# Antibody Fv changes against a TfoX/Sxy family protein

A loop phenylalanine, set between a methionine and a glycine, is the most distinctive residue of the site considered here on a TfoX/Sxy family protein from Bacillaceae. All structures and shifts in binding are computed, and none has been checked by measurement.

Target: MSAEEKYNQIAEQLKVTENASKGSMFGAKCIKINRKVFAMFFKDEMVFKLPPERQQQVLALEGVHHFEPMPGRPMKDWISVPHQGQWEELALEALNFIKVNA

Starting Fv: VH: EVQLQQFGAELVKPGASVKISCKASGYFSIYNDIDWVKQSHGKSLEWIGDIFPRDGDTVYNQKFKGKATLTVDKSSSTAYMELRSLTSEDTAIYYCARQEGIYGSHWGQGTSVTVSS VL: DIVMTQSPSSLSVSAGEKVTMSCKSSQSLLDDDEIFNYLAWYQQKPGQPPKLLISGAGYRASGVPDRFTGSGSGTDFTLTISSVQAEDLAVYYCQNQEDDTATFGAGTKLELK

Folding the sequences together gives this model.
């Protein structure tokens, strides 16, 4: 399954199960809850807004890095993850994080 | 390098539909959408929705759901917007645009749609 | 919806003068990380499509001259043209970049005397 196909599957699942919605940010696909973005698809990776303690755990994985929409300018709390096997869990965690802090 | 080509003007009757095109010259990006924007004469801009060329996925402004339908033909590198059930309120210039990250935006020249009773 | 209010509605100035124009949003456009403001400025010359000038409140788009400066944060934003040129005759729109229902202001028309 391609990265984009996996992303689309997750986005559709969250629309049905969590009442999430699809959106666009900087020309890239994103997923929203209550009008707030919690996940994006960018350069074949998913990008998640995560709690700080989860960020540290996830960043320990190979290839995981802070999201940088501009070179040298990482966005706080946004983590880019190349590993498709992690995406479903992280998407739900990000959704719940945004939902609580809204 | 990448240009969005829109053509001319459409004169249509109330109640009809119109389908307008936005042809991308050069290379499609799988990570960038194509946005559609309405501008009524002498007025501000309204975002209609976007479409992702790779898989045809769409996001619509709620105001335009049921009014606009976005599609893409990858073989011709052309995006389309169909407007249905036209009224005088749909008379406007319609732009397609492509966002390239934070720094860039490319706009077509616009297609003027006139709904004449 | 986020309402974008621009002022003044029009400006008439001589070439070489400095101009400022205001854009106010009904809600903060500063992101949750307080790093980035979701505010764009567009220039639209007569008979032309809009052209992106400023993204993120203060980042000039590619090819935009240094005389264009975006500033502000939260709900209050300013576009400044340090020395107006004849080619700057246009309507200037601000836009909320934060969500997909992108909301534009009504515009500020810049005219030359």
């Amino acid at each position: 399954m391609s990265a984009e196909e996996k992303y689309n599957q997750i986005a559709e699942q969250l629309k049905v199960t969590e009442n999430a919605s699809k959106g666009s940010m900087f020309g890239a696909k994103c997923i929203k809850i209550n009008r707030k973005v919690f996940a994006m698809f960018f350069k074949d990776e998913m990008v998640f807004k995560l709690p700080p303690e989860r960020q540290q755990q996830v960043l320990a994985l190979e290839g995981v890095h802070h999201f940088e929409p501009m070179p040298g300018r990482p966005m706080k709390d946004w983590i880019s993850v190349p590993h498709q096997g992690q995406w479903e869990e992280l998407a739900l965690e990000a959704l719940n994080f945004i939902k609580v802090n809204a | 390098e990448v240009q969005l080509q829109q053509f001319g003007a459409e004169l249509v009757k109330p109640g009809a539909s119109v389908k307008i095109s936005c042809k991308a010259s050069g290379y499609f990006s799988i990570y960038n959408d194509i946005d559609w924007v309405k501008q009524s004469h002498g007025k501000s801009l309204e975002w209609i929705g976007d479409i992702f060329p790779r898989d045809g996925d769409t996001v619509y402004n709620q105001k335009f759901k049921g009014k606009a339908t976005l599609t893409v033909d990858k073989s011709s590198s052309t995006a389309y917007m169909e407007l249905r059930s036209l009224t005088s309120e749909d008379t406007a210039i319609y732009y397609c645009a492509r966002q390239e990250g934070i720094y860039g935006s490319h706009w077509g020249q616009g297609t003027s749609v006139t709904v004449s009773s | 919806d986020i309402v974008m209010t621009q002022s003044p509605s029009s400006l008439s100035v001589s070439a070489g003068e400095k101009v400022t124009m205001s854009c106010k949003s009904s809600q903060s456009l500063l992101d949750d990380d307080e790093i980035f403001n979701y505010l764009a400025w567009y220039q639209q010359k007569p008979g032309q499509p809009p052209k992106l000038l400023i993204s993120g409140a203060g980042y000039r788009a590619s090819g935009v001259p240094d005389r264009f400066t975006g500033s502000g944060s939260g709900t209050d934003f300013t576009l400044t043209i340090s020395s107006v040129q004849a080619e700057d005759l246009a309507v200037y729109y601000c836009q909320n970049q934060e969500d997909d229902t992108a909301t534009f202001g009504a515009g500020t028309k810049l005219e030359l005397k």

Numbering is sequential along each chain. Binder residues carry VH or VL, and unprefixed residues are the target's. Each round alters the template, the best design so far.

Round 1. VH N32G (CDR-H1) joins VL F36E and Y38D (CDR-L1) in a template with no reliable placement on the target. Binding is expected to decrease. Placement stays uncertain, so contacts cannot explain the cost of these changes.

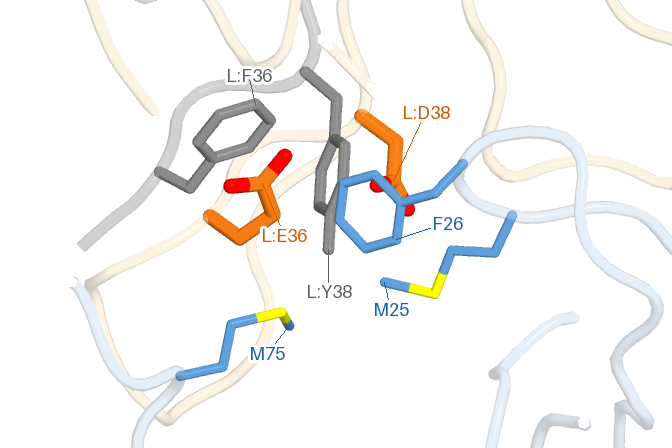
VL F36E and Y38D with target M25, F26 and M75, showing old side chains gray, new ones orange and target residues blue. Only one of the repeated predictions is pictured each time, with dashes for its possible hydrogen bonds; the discussion ignores those that don't recur across predictions.

Round 2. VH R54Y (CDR-H2) and VL D100S (CDR-L3) remove two charges with no established partners. Together they weaken the predicted association. The variant's pose is also unresolved.

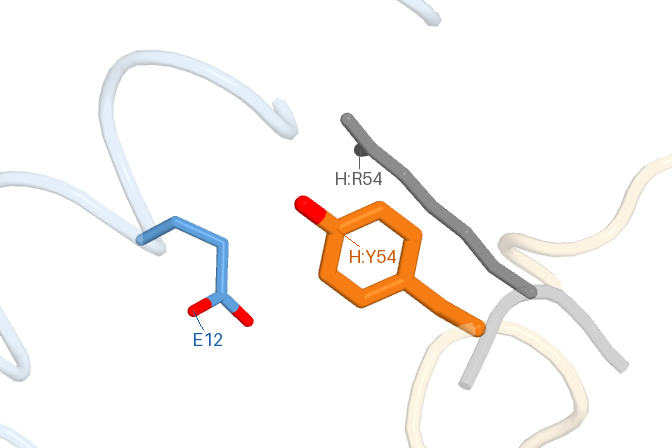
VH R54Y with target E12, the old binder laid onto the new pose.

Round 3. VH F52V (CDR-H2) and VL Y59L (CDR-L2) replace rings of unknown role with aliphatic side chains. In silico, this looks like a downgrade. No dependable pose emerges to explain it.

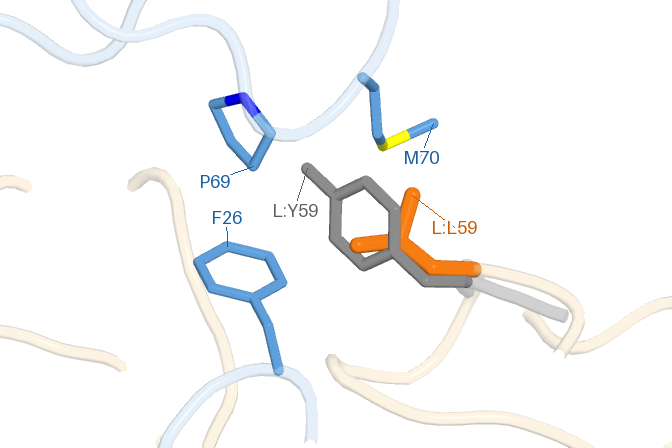
VL Y59L with target F26, P69 and M70, the old binder laid onto the new pose.

Round 4. VL D31L and I35Y alter CDR-L1, whose contacts are still undefined. Binding is expected to increase, and this becomes the template. A pose emerges, with VL L31 against M75 and W78 and VL Y35 grazing R73, P74 and M75. Leucine probably suits this nonpolar patch better than aspartate, though neither change is tested alone.

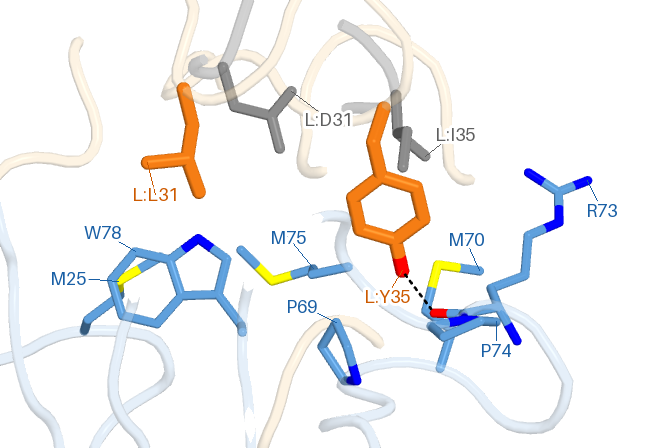
VL D31L and I35Y with target M75, W78, R73 and P74.

Round 5. VH I30P and D33S (CDR-H1) accompany VH Q99R (CDR-H3). VH I30 has no lasting partner, VH D33 hydrogen-bonds to S24 and both packs and bonds with G27, and VH Q99 skims F26 and G27. The predicted association is essentially unaltered, so the template stays. Serine keeps only the backbone bond to G27, suggesting that the S24 bond is dispensable.

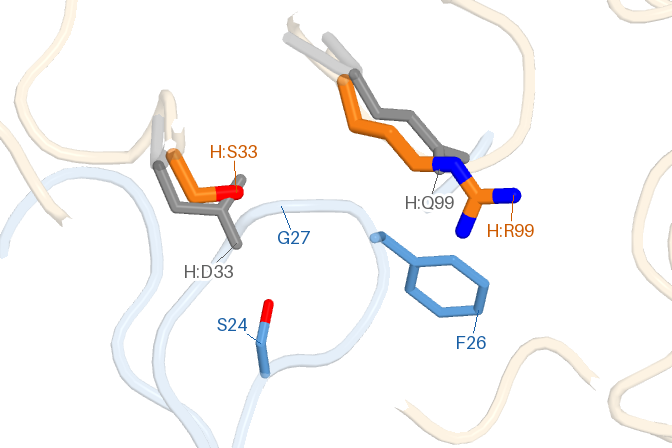
VH D33S and Q99R with target S24, F26 and G27.

Round 6. VH Y103H (CDR-H3) and VL Y59F change two tyrosines resting on M70, while VL E98R (CDR-L3) reverses a charge bordering K32 and R35. Computationally, this is a large downgrade. The pose becomes unreliable, perhaps because histidine covers methionine poorly or arginine meets like charges.

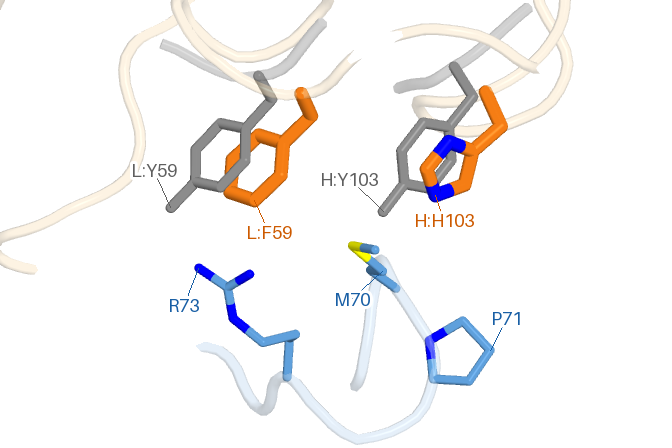
VL Y59F and VH Y103H with target M70, P71 and R73.

Round 7. VH F52P replaces a ring lying on A28 and K29, VL E34Q (CDR-L1) neutralizes an acid brushing K76, and VL D100E lengthens one paired with K32. Binding is expected to fall. Placement again becomes uncertain, possibly because proline removes packing and constrains CDR-H2.

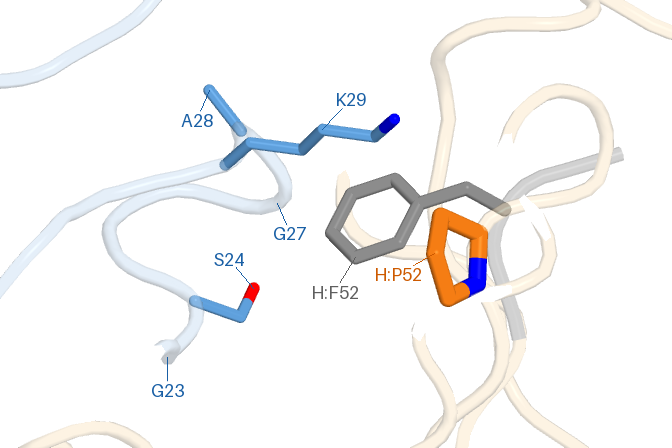
VH F52P with target A28 and K29, the variant laid onto the earlier pose.

Round 8. VH Y31K (CDR-H1), VH F52M and VL E98D replace residues touching, respectively, K43 and D44, A28 and K29, and the fringes of K32 and R35. The modelled association barely changes, and the template is kept. The pose shifts: VH K31 disengages, VH M52 meets G23 and VL D98 forms a salt bridge with K32. Gains and losses may cancel.

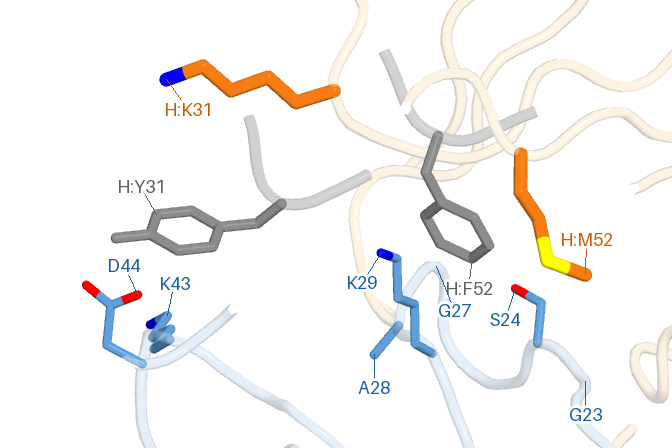
VH F52M and Y31K with target G23, A28, K29, K43 and D44.

Round 9. VH I102K (CDR-H3) and VL Y59D put charges where the template packs against F26 and P69, and against M70. In silico, this is a wash and is not retained. Lysine still reaches F26, plausibly through its aliphatic stem, while aspartate disengages. VL Y59 thus seems inessential.

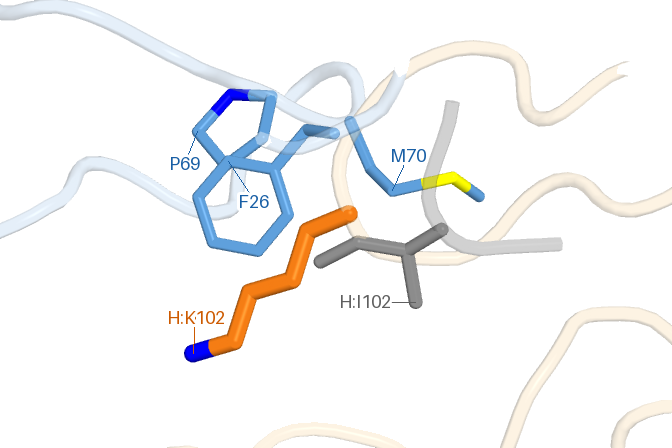
VH I102K with target F26, P69 and M70.

Round 10. VL Y35D, Y59R and E98Y replace a light contact with R73 through M75, packing on M70, and a glancing approach to K32 and R35. Binding is expected to stay level, leaving the template in place. VL D35 disengages, VL Y98 stays peripheral and VL R59 nears the like-charged R73. A new bond from VL E34 to the K76 backbone may offset the losses.

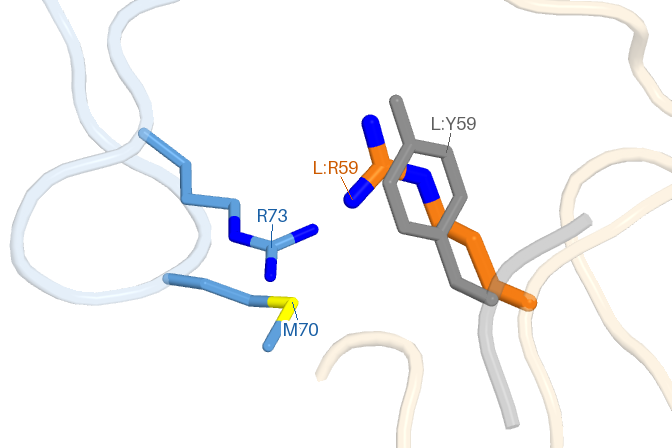
VL Y59R with target M70 and R73.

Round 11. VH V59E (CDR-H2) is combined with VL D32R and Y38N (CDR-L1), whose old residues respectively cover G23, graze K76 and cover M25. The predicted association weakens sharply. No trustworthy pose remains. Lost nonpolar packing and an arginine near K76 are both plausible causes.

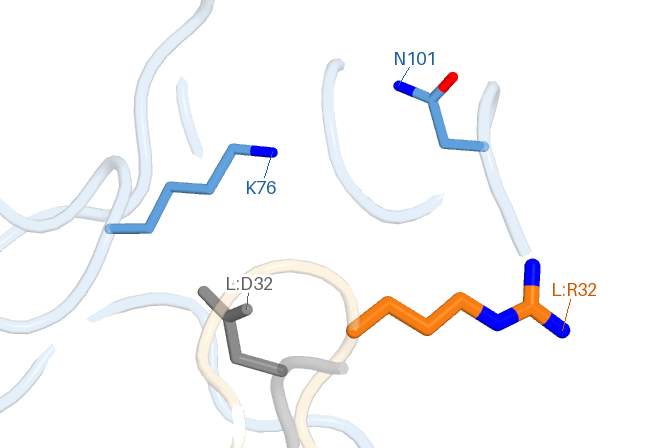
VL D32R with target K76 and N101, the variant laid onto the earlier pose.

Round 12. VH Y31F removes a hydroxyl from a residue bonded to D44, VL D33G (CDR-L1) removes an unpartnered acid, and VL Y35D gives up a marginal contact. The calculation indicates an upgrade, and all three are carried forward. VH F31 spreads across F41 through D44, VL G33 skirts K49, K76 and D77, and VL D35 touches nothing steadily. Glycine may let CDR-L1 settle, since VL D32 now bonds to K49 and VL E34 engages M75 and the K76 backbone.

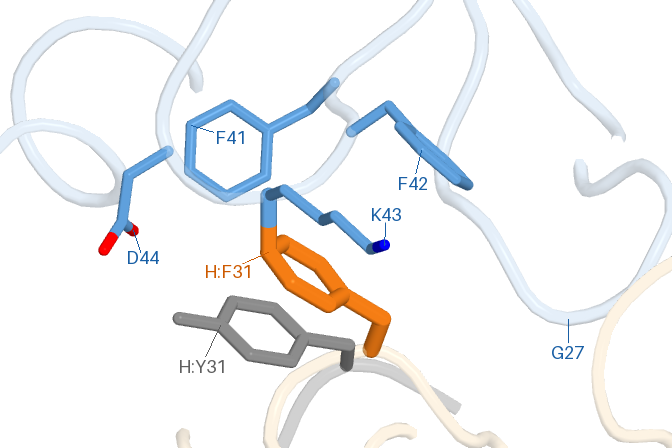
VH Y31F with target F41, F42, K43 and D44.

Round 13. VH D33F and VL E34Y replace acids with rings. The first acid rests on G27, while the second packs against M75, K76 and W78 and bonds to the K76 and D77 backbone. Binding is expected to drop steeply. VH F33 gains contacts with S24, A28 and K29 but may crowd VH F52, which leaves A28. VL Y34 merely brushes K76, so the lost glutamate network is a likely cause.

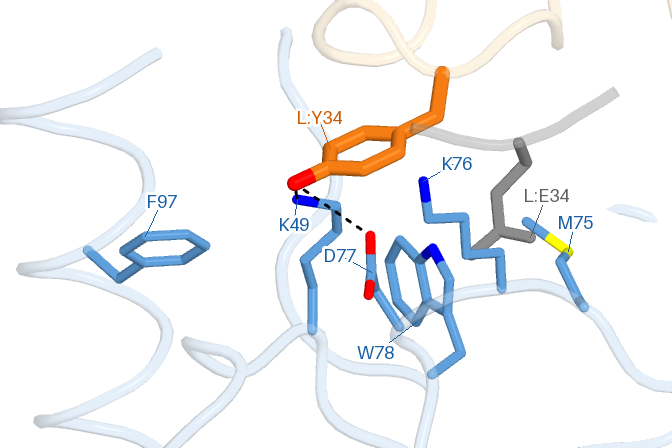
VL E34Y with target M75, K76, D77 and W78.

Round 14. VH I102L, VL D32N and framework VL S55N alter residues that respectively cover F26 and P69, bond through the backbone to K49, and graze F26. They weaken the modelled association. VH L102 keeps only F26, VL N32 loses the K49 bond, and VL N55 disengages. VL Q97 also leaves F26, so looser VL packing may be responsible.

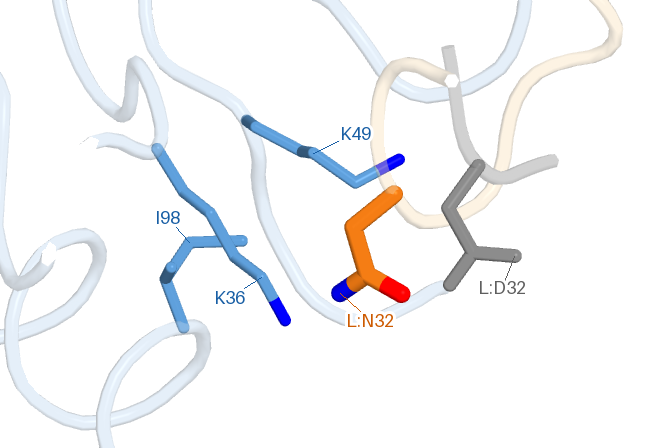
VL D32N with target K36, K49 and I98.

Round 15. VH I102V shortens the side chain on F26 and P69, and VL D100Y replaces the acid paired with K32. In silico, this looks like a wash, so neither is kept. Valine adds M70 to its contacts, perhaps compensating for the salt bridge that tyrosine cannot form.

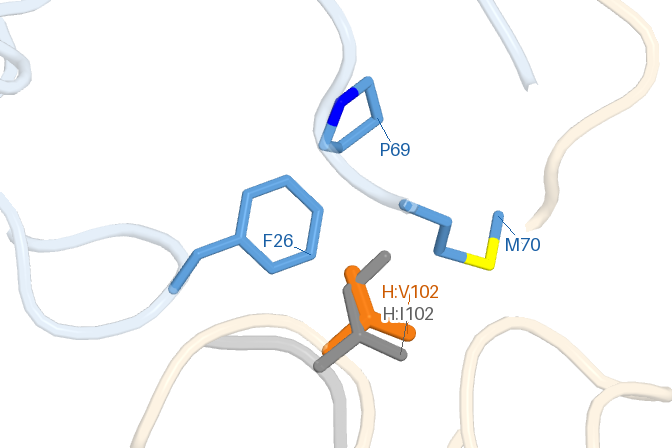
VH I102V with target F26, P69 and M70.

Round 16. VH D33N alters the residue on G27, and VH T58D (CDR-H2) alters one whose backbone bonds to K22. Binding is expected to decline. Asparagine gains hydrogen bonds to S24 and G27, but the K22 bond disappears and VH V59 leaves G23. Disturbance of CDR-H2 may outweigh the gain.

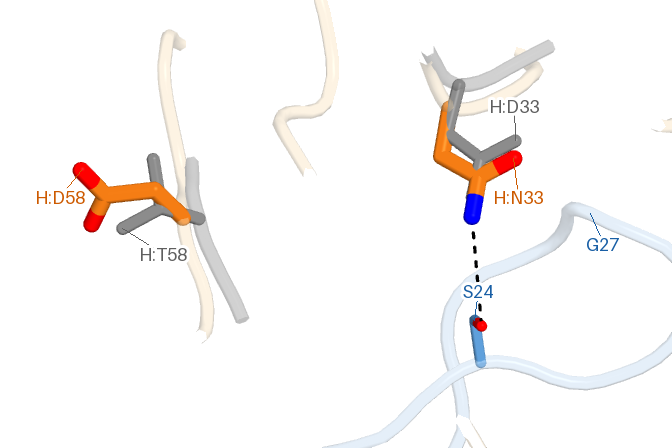
VH D33N and T58D with target S24 and G27.

Round 17. VH I102L, VL Y59R and VL D100E replace residues contacting, in turn, F26 and P69, R73, and K32. They strengthen the predicted association and enter the template. Leucine spans F26, P69 and M70, arginine lies against M70 and R73 despite the like charge, and glutamate preserves the salt bridge. Better coverage of M70 may explain the gain. Each change appeared earlier in a level or poorer variant, so context evidently matters.

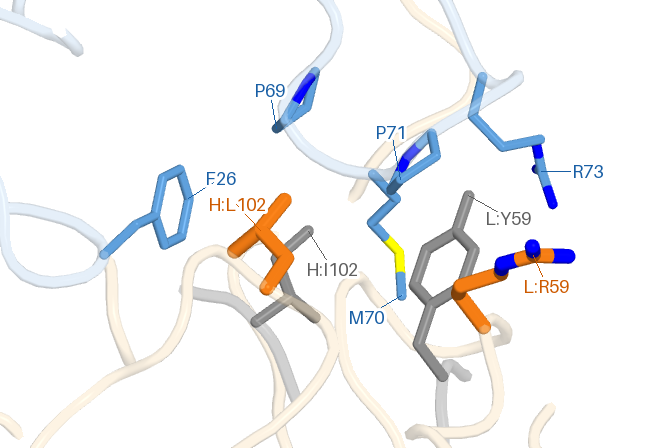
VH I102L and VL Y59R with target F26, P69, M70 and R73.

Round 18. VH D33S changes the residue on G27, while VH E100R (CDR-H3) and VL A102F (CDR-L3) change two without steady partners. Computationally, this is level, and the template stands. Serine keeps G27, arginine stays unengaged and phenylalanine only grazes S24, apparently adding little.

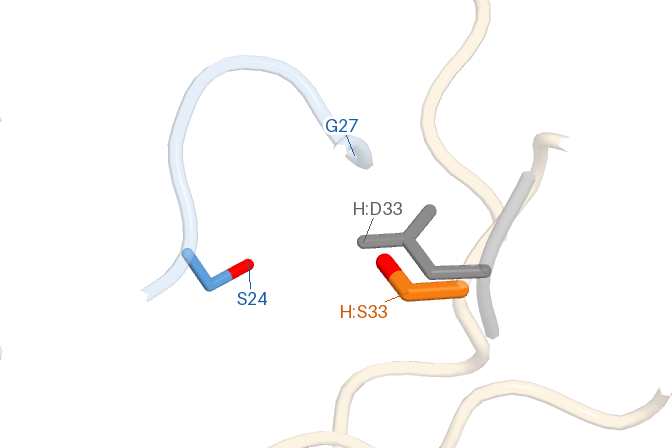
VH D33S with target S24 and G27.

The best design comes from round 17 and carries VH Y31F and I102L with VL D31L, D33G, I35D, Y59R and D100E. It is predicted to bind far better than the start, with moderate confidence in its interface.

Final Fv: VH: EVQLQQFGAELVKPGASVKISCKASGYFSIFNDIDWVKQSHGKSLEWIGDIFPRDGDTVYNQKFKGKATLTVDKSSSTAYMELRSLTSEDTAIYYCARQEGLYGSHWGQGTSVTVSS VL: DIVMTQSPSSLSVSAGEKVTMSCKSSQSLLLDGEDFNYLAWYQQKPGQPPKLLISGAGRRASGVPDRFTGSGSGTDFTLTISSVQAEDLAVYYCQNQEDETATFGAGTKLELK

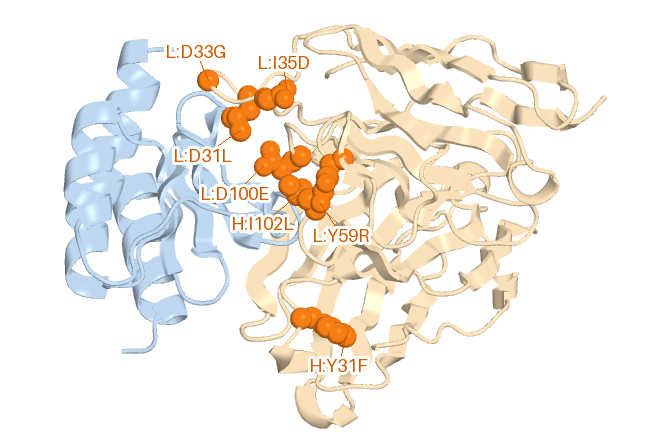
The final complex, with the target pale blue, the binder pale orange and side chains differing from the start as orange spheres.

The predictions favor nonpolar coverage of M25, F26, P69, M70, P71, M75 and W78. That means leucine at VL 31, aromatics at VL 36, VL 38 and VH 103, and an aliphatic side chain at VH 102. VH F52 and V59 cover the stretch from G23 to K29, while VL E34 bonds to the K76 and D77 backbone.

Around this core, they favor complementary charges: VH D55 and D57 for K29, VH D57 also for K22, VL D99 for R35, VL E100 for K32, and VH R54 for E4. VL 59 tolerates varied chemistry. They disfavor combinations that put polar residues at VL 38 or VH 59, rings at VH 33 and VL 34, proline at VH 52, or arginine at VL 32 or VL 98. Because changes always come in groups, these preferences for individual positions remain inferences.